# Side-chain changes in a nanobody directed at tetratricopeptide repeat protein 38

A lysine projects from one helix of the target, tetratricopeptide repeat protein 38, into the middle of a nanobody's CDR3 loop. Around it lies a largely helical site that mixes charged side chains with hydrophobic ones. All structures and binding effects described here are computed, not measured, and may be mistaken.

Target sequence: MAQTVGIAMCQAMIEYDQGNYDQAMELLYPLRYRIVDIGGSDAQRDLFNQLLIHTALKSDNKRHQKLGRCLLVERDSLRLDSPMTQRLQQTAMALHL

Starting nanobody: QVQLVESGGGSVQAGGSLRLSCAASGRTSSIAQVAWFRQAPGKERENVAVILALSGSAYYAESVKGRFTISRDNAKNTVYLQMNSLKPEDTAVYYCAALGPDPGLAPSRGIYDYWGQGTQVTVSS

Numbering runs sequentially along each chain, without an antibody scheme. In the starting model, the binder's CDR3 surrounds that lysine, target Lys66, while CDR2 meets target Asp76 and the framework lies against target Met93, His96 and Leu97. Every change is made in the binder. Each variant is compared with the parent sequence, the best design up to that point, and replaces it only if predicted to be better.

## p.Val50Ile + p.Leu105Val

The variant p.Val50Ile + p.Leu105Val has lower predicted affinity than the parent sequence. In the parent, Val50 rests against target Met93, while Leu105 meets target Tyr29 and hydrogen-bonds through its backbone to target Arg63. The variant cannot be placed reliably. Both replacements remain hydrophobic, so shape may be at issue.

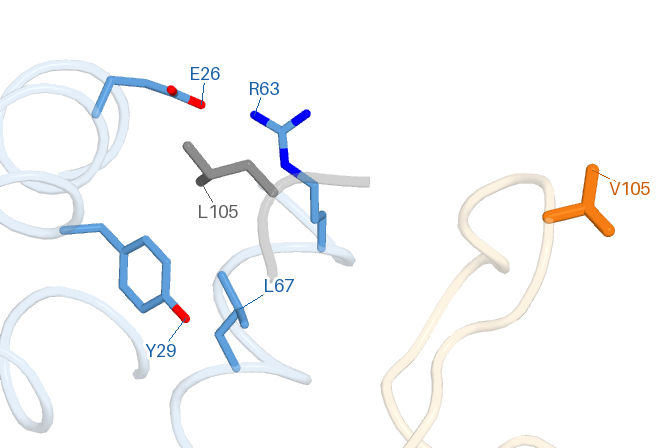
Overlay of p.Leu105Val on the parent pose, with the old side chain gray, the new one orange, and target residues including Tyr29 and Arg63 blue. In every panel, a dashed line is a polar contact in that particular model; the text goes by what most predictions agree on, which may be fewer bonds.

## p.Pro103Leu + p.Ile111Leu

With p.Pro103Leu + p.Ile111Leu, predicted affinity falls. Pro103 ordinarily contacts target Lys66 and Leu67, and Ile111 contacts target Gln65, Lys66 and Leu97. The new arrangement is uncertain, but losing the proline ring or moving a side-chain branch could disturb CDR3.

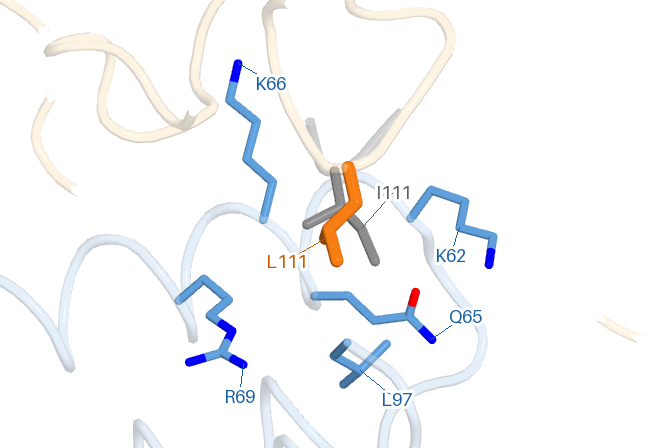
The change p.Ile111Leu beside target Gln65, Lys66 and Leu97.

## p.Pro107Asp + p.Ile111Glu

The pair p.Pro107Asp + p.Ile111Glu leaves a much weaker predicted binder, with no dependable pose. Pro107 only grazes target Arg63, whereas Ile111 lies against target Leu97. Acids might seem suited to this basic neighborhood, but a carboxylate is costly to shield from water.

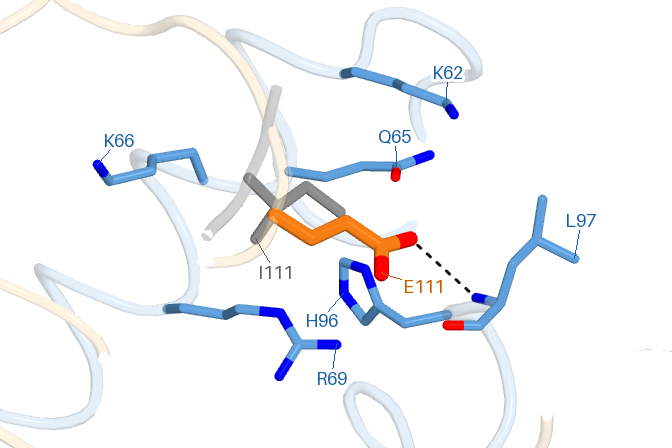
The change p.Ile111Glu among target Lys62, Lys66, Arg69 and Leu97.

## p.Leu99Tyr + p.Leu105Ser

The computed verdict on p.Leu99Tyr + p.Leu105Ser is strongly destabilizing for binding. Leu99 fits against target Lys66, Arg69 and Cys70, where tyrosine may be too large, and serine offers target Tyr29 little nonpolar surface. Without a trustworthy model, neither change can be singled out.

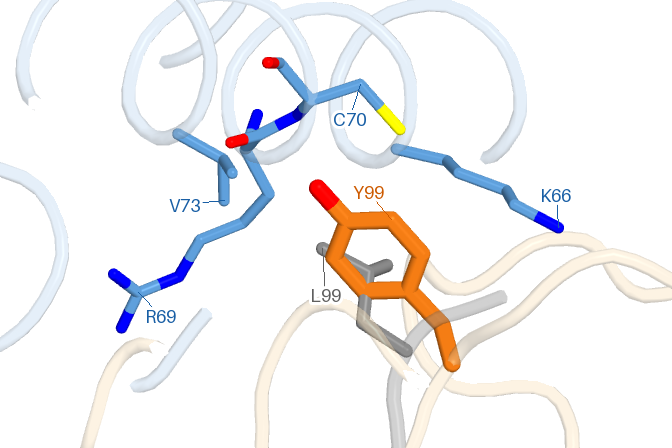
Overlay of p.Leu99Tyr on the parent pose, near target Lys66, Arg69 and Cys70.

## p.Pro103Asn

For p.Pro103Asn, predicted affinity is down, and the binding geometry is unresolved. Proline probably both stiffens the loop and supplies a nonpolar surface for target Lys66 and Leu67. Asparagine is more flexible and polar.

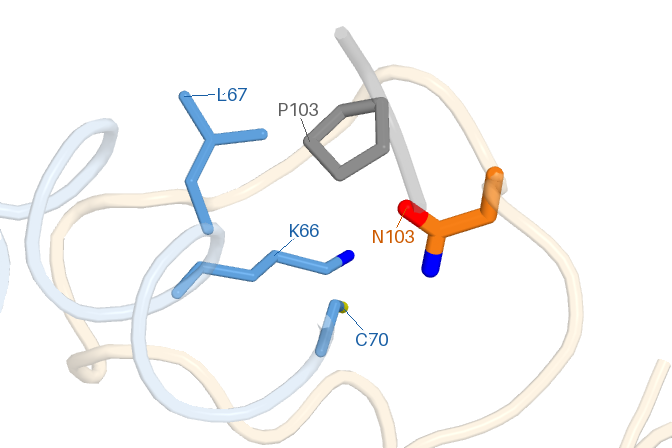
Overlay of p.Pro103Asn on the parent pose, near target Lys66, Leu67 and Cys70.

## p.Val50Tyr + p.Tyr112Arg

Owing to p.Val50Tyr + p.Tyr112Arg, the predicted interaction is severely undermined, and no clear pose emerges. Tyrosine may crowd target Met93. Arginine replaces a ring that both touches target Leu97 and hydrogen-bonds to its backbone.

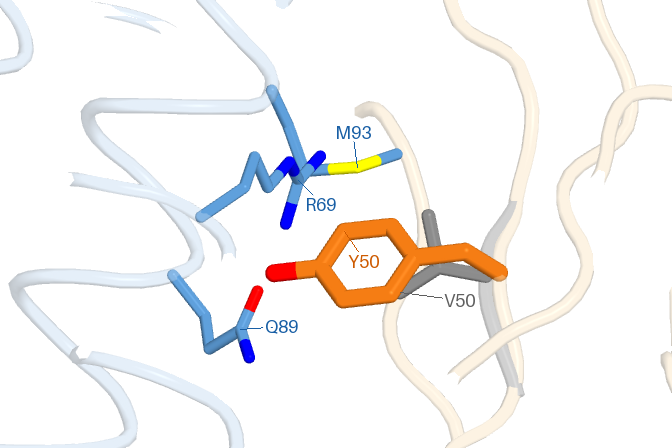
Overlay of p.Val50Tyr on the parent pose, near target Arg69, Gln89 and Met93.

## p.Tyr59Lys

The variant p.Tyr59Lys has far lower predicted affinity and no settled placement. Tyr59 lies against target Gln86 and Gln89, and a flexible, charged chain is probably a poor substitute for its flat ring.

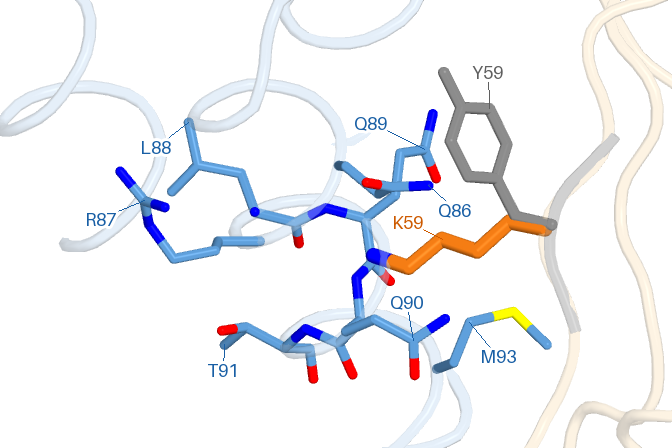
Overlay of p.Tyr59Lys on the parent pose, near target Gln86, Gln89 and Gln90.

## p.Pro103Thr + p.Ile111Val

With p.Pro103Thr + p.Ile111Val, predicted affinity falls steeply. Both positions border target Lys66, so the pair may loosen the loop from two sides, although the model is too uncertain to show this.

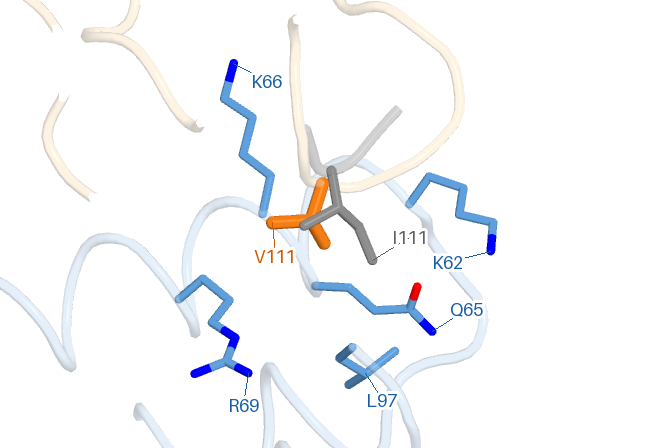
Overlay of p.Ile111Val on the parent pose, near target Gln65, Lys66 and Leu97.

## p.Leu52Phe + p.Leu105Lys

The pair p.Leu52Phe + p.Leu105Lys yields a stronger predicted binder and becomes the parent sequence. Phe52 keeps leucine's contacts with target Val73 and Asp76 and also reaches target Gln89. Lys105 gives up target Tyr29 and the hydrogen bond to target Arg63, merely brushing target Lys66.

Nearby, binder Asp102 leaves target Cys70 and gains a backbone hydrogen bond to target Lys66, with which binder Pro103 loses contact. The broader ring is a plausible source of the gain, but it is not tested alone.

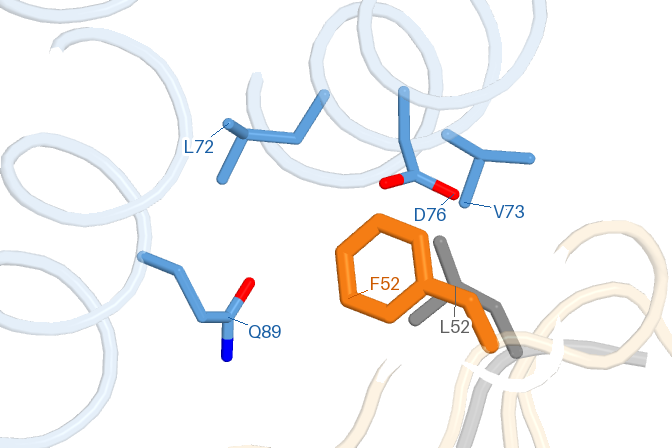
The change p.Leu52Phe beside target Leu72, Val73, Asp76 and Gln89.

## p.Phe52Leu + p.Ser55Asp

The computed effect of p.Phe52Leu + p.Ser55Asp is strongly destabilizing, and the pose is indeterminate. The ring that reaches target Gln89 is removed, and a serine hydrogen-bonded to target Asp76 becomes an acid likely to repel it.

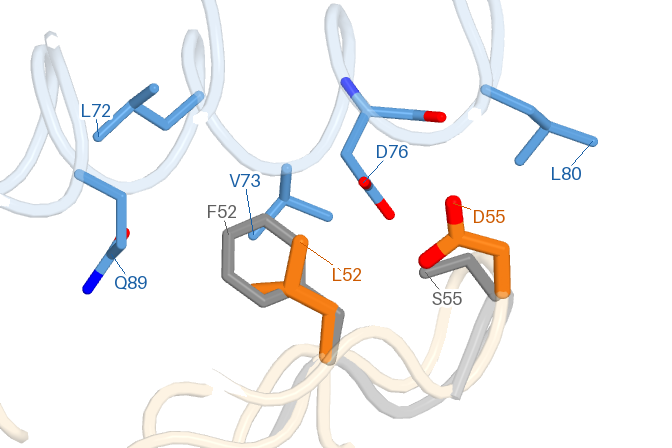
Overlay of p.Phe52Leu + p.Ser55Asp on the parent pose, near target Val73, Asp76 and Gln89.

## p.Ser55Thr

For p.Ser55Thr, predicted affinity is sharply down, with no reliable complex. Threonine retains the hydroxyl that serine offers target Asp76, so the contacts do not explain the loss. Branching next to the backbone may suit this turn poorly.

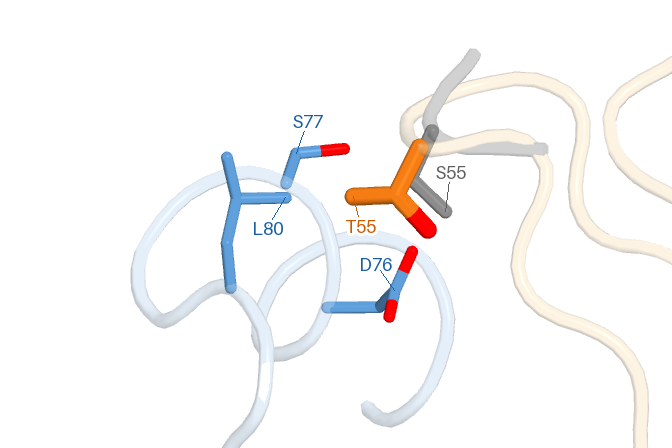
Overlay of p.Ser55Thr on the parent pose, near target Asp76, Ser77 and Leu80.

## p.Asp102Trp + p.Ile111Arg

Through p.Asp102Trp + p.Ile111Arg, the predicted interaction is greatly weakened and its geometry is in doubt. Tryptophan adds bulk where the binder's backbone bonds to target Lys66. Arginine brings positive charge to a position that now touches target Arg69 as well as Lys66.

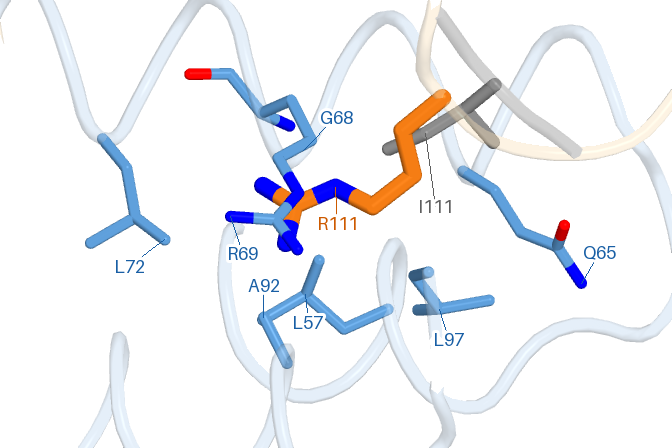
Overlay of p.Ile111Arg on the parent pose, near target Gln65, Arg69 and Leu97.

## p.Leu99Ile + p.Asp113Tyr

The variant p.Leu99Ile + p.Asp113Tyr has much lower predicted affinity and cannot be positioned with confidence. Tyrosine cannot keep Asp113's salt bridge to target Lys66, and isoleucine may fit less well against target Arg69 and Cys70.

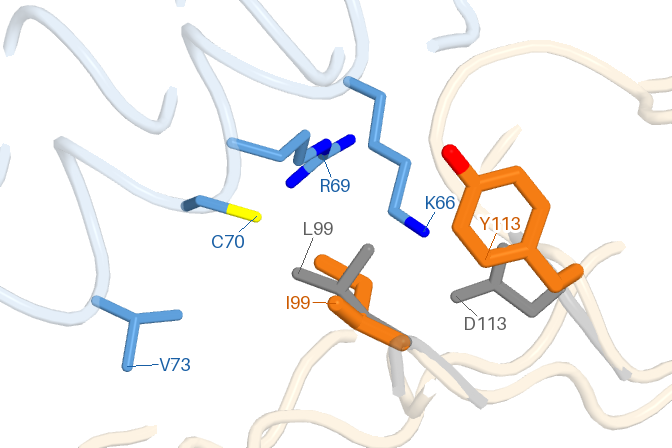
Overlay of p.Leu99Ile + p.Asp113Tyr on the parent pose, near target Lys66, Arg69 and Cys70.

## p.Ile111Glu

With p.Ile111Glu alone, predicted affinity drops steeply, and no firm pose is found. Isoleucine contacts target Gln65, Lys66, Arg69 and Leu97. The inference is that it uses their hydrocarbon portions, so nearby positive charges do not make this a site for an acid.

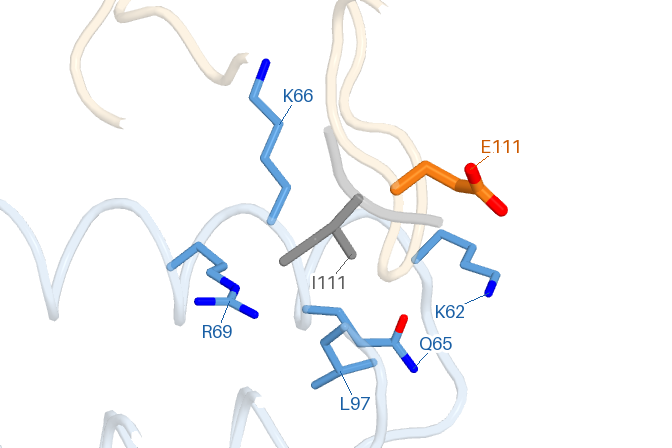
Overlay of p.Ile111Glu on the parent pose, near target Lys66, Arg69 and Leu97.

## p.Val50Leu + p.Gly104Gln

The pair p.Val50Leu + p.Gly104Gln leaves a binder predicted to be about equally good, and is not retained. Leu50 adds target Gln89 to the Met93 contact, Gln104 only skims target Tyr29 and Arg63, and binder Pro107 meets target Lys66. Extra contacts need not bring a net gain.

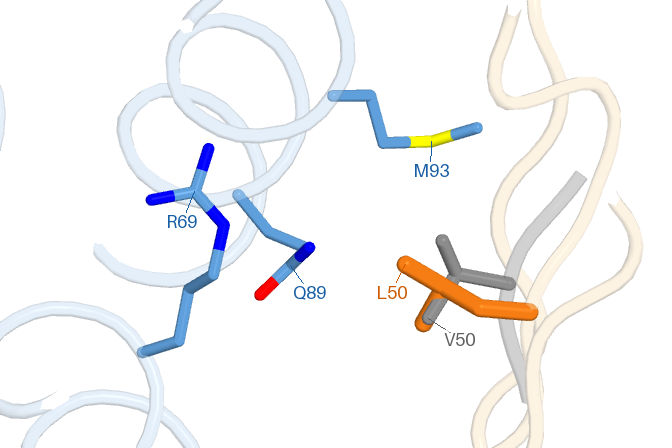
The change p.Val50Leu beside target Arg69, Gln89 and Met93.

## p.Ile111Pro

The computed verdict on p.Ile111Pro is roughly neutral, so the parent sequence stands. Proline preserves isoleucine's contacts with target Gln65, Lys66, Arg69 and Leu97, and binder Pro107 again meets target Lys66. A compact nonpolar ring apparently serves here.

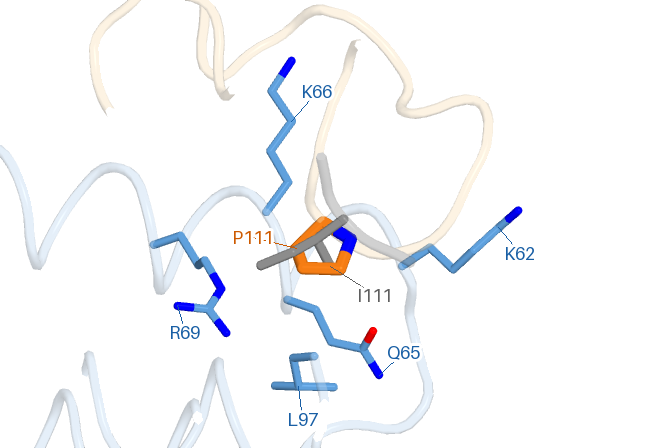
The change p.Ile111Pro among target Gln65, Lys66, Arg69 and Leu97.

## p.Ser55Arg

For p.Ser55Arg, predicted affinity is up, and the change is carried forward. A salt bridge to target Asp76 replaces serine's hydrogen bond, and the long side chain reaches target Ser77 and Leu80. Complementary charge and added surface probably outweigh the loss of binder Ala32's close contact with target Val73.

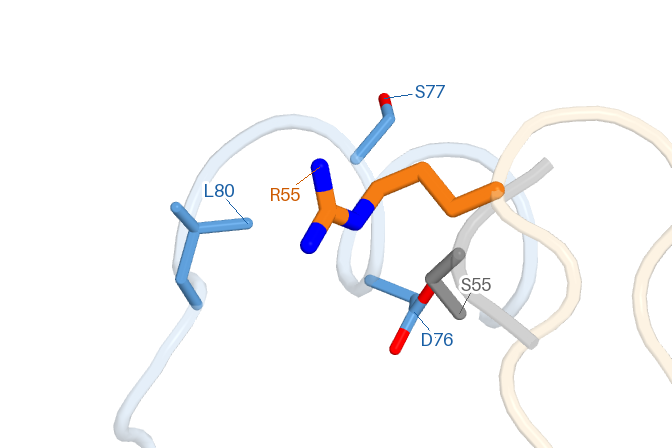
The change p.Ser55Arg beside target Asp76, Ser77 and Leu80.

## p.Tyr59Leu + p.Leu99Ile

Because of p.Tyr59Leu + p.Leu99Ile, the predicted interaction is badly undermined, leaving no credible pose. Tyr59 by now hydrogen-bonds to target Asp76 besides touching target Gln86 and Gln89, and leucine lacks both hydroxyl and ring. Isoleucine's altered branching beside target Cys70 may also contribute.

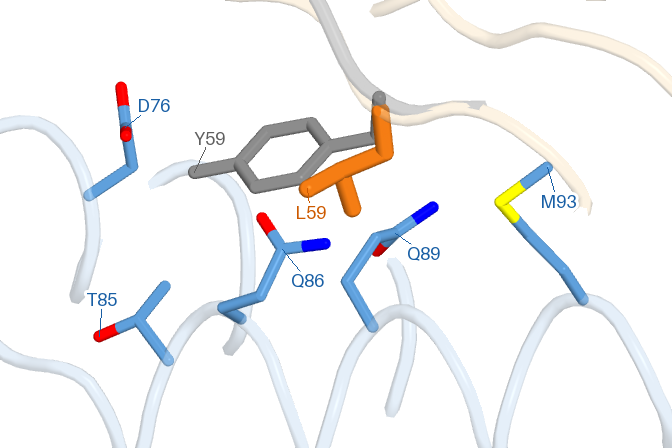
Overlay of p.Tyr59Leu on the parent pose, near target Asp76, Gln86 and Gln89.

## p.Ala32Lys + p.Lys105Leu

The variant p.Ala32Lys + p.Lys105Leu has higher predicted affinity and is adopted. Lys32 rests against target Val73, which alanine scarcely reaches, and Leu105 restores contact with target Tyr29 where lysine has no steady partner.

Binder Pro101 gains a backbone hydrogen bond to target Lys66, and binder Asp102 and Ser108 meet target Cys70 and Arg63, respectively. Binder Arg45 loses a hydrogen bond to the backbone of target Leu97. Either change, or both, could account for the gain.

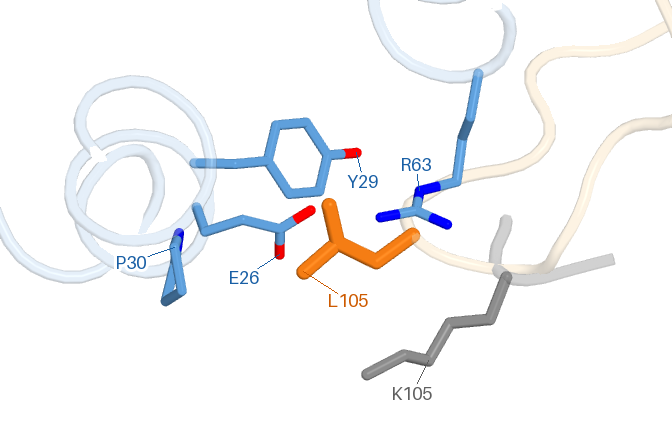
The change p.Lys105Leu near target Glu26, Tyr29, Pro30 and Arg63.

## The resulting complex

The best design carries p.Ala32Lys + p.Leu52Phe + p.Ser55Arg, with position 105 back to leucine. It is predicted to bind far better than the starting nanobody, and its interface is modelled with confidence.

Final sequence: QVQLVESGGGSVQAGGSLRLSCAASGRTSSIKQVAWFRQAPGKERENVAVIFALRGSAYYAESVKGRFTISRDNAKNTVYLQMNSLKPEDTAVYYCAALGPDPGLAPSRGIYDYWGQGTQVTVSS

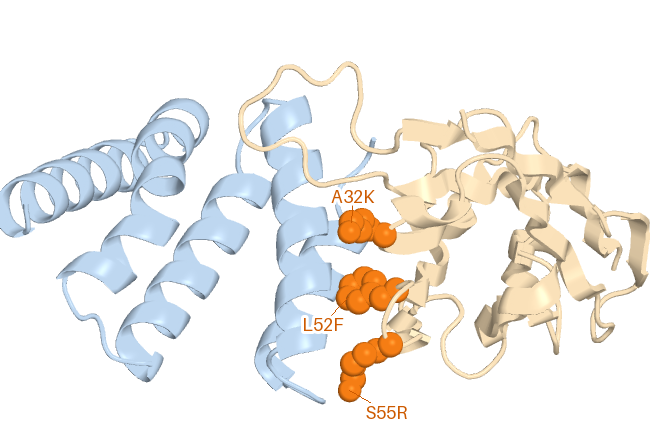
The whole final complex, with the target pale blue, the binder pale orange, and side chains that differ from the start as orange spheres.

## What the target asks of a binder

On the CDR2 side, the predictions favor hydrogen-bond donors and positive charge facing target Asp76. Binder Ser57 and Tyr59 hydrogen-bond to it, and Arg55 forms salt bridges with both target Asp76 and Asp81 in the final model. Binder Phe52 covers target Leu72, Val73 and Gln89, Lys32 adds contact with Val73, and a modest aliphatic residue at position 50 suits target Met93.

Around target Lys66, they favor mostly nonpolar contact: binder Leu99, Pro103, and isoleucine or proline at 111, with Asp113 supplying the salt bridge. Binder Leu105 suits target Tyr29, and Tyr112 suits target Leu97.

The clearest things to avoid, each predicted to be harmful on its own, are glutamate at binder position 111, threonine at 55, lysine at 59 and asparagine at 103. Paired changes also argue, less directly, against an acid at 55, arginine at 111, and replacing Leu99, Tyr112 or Asp113.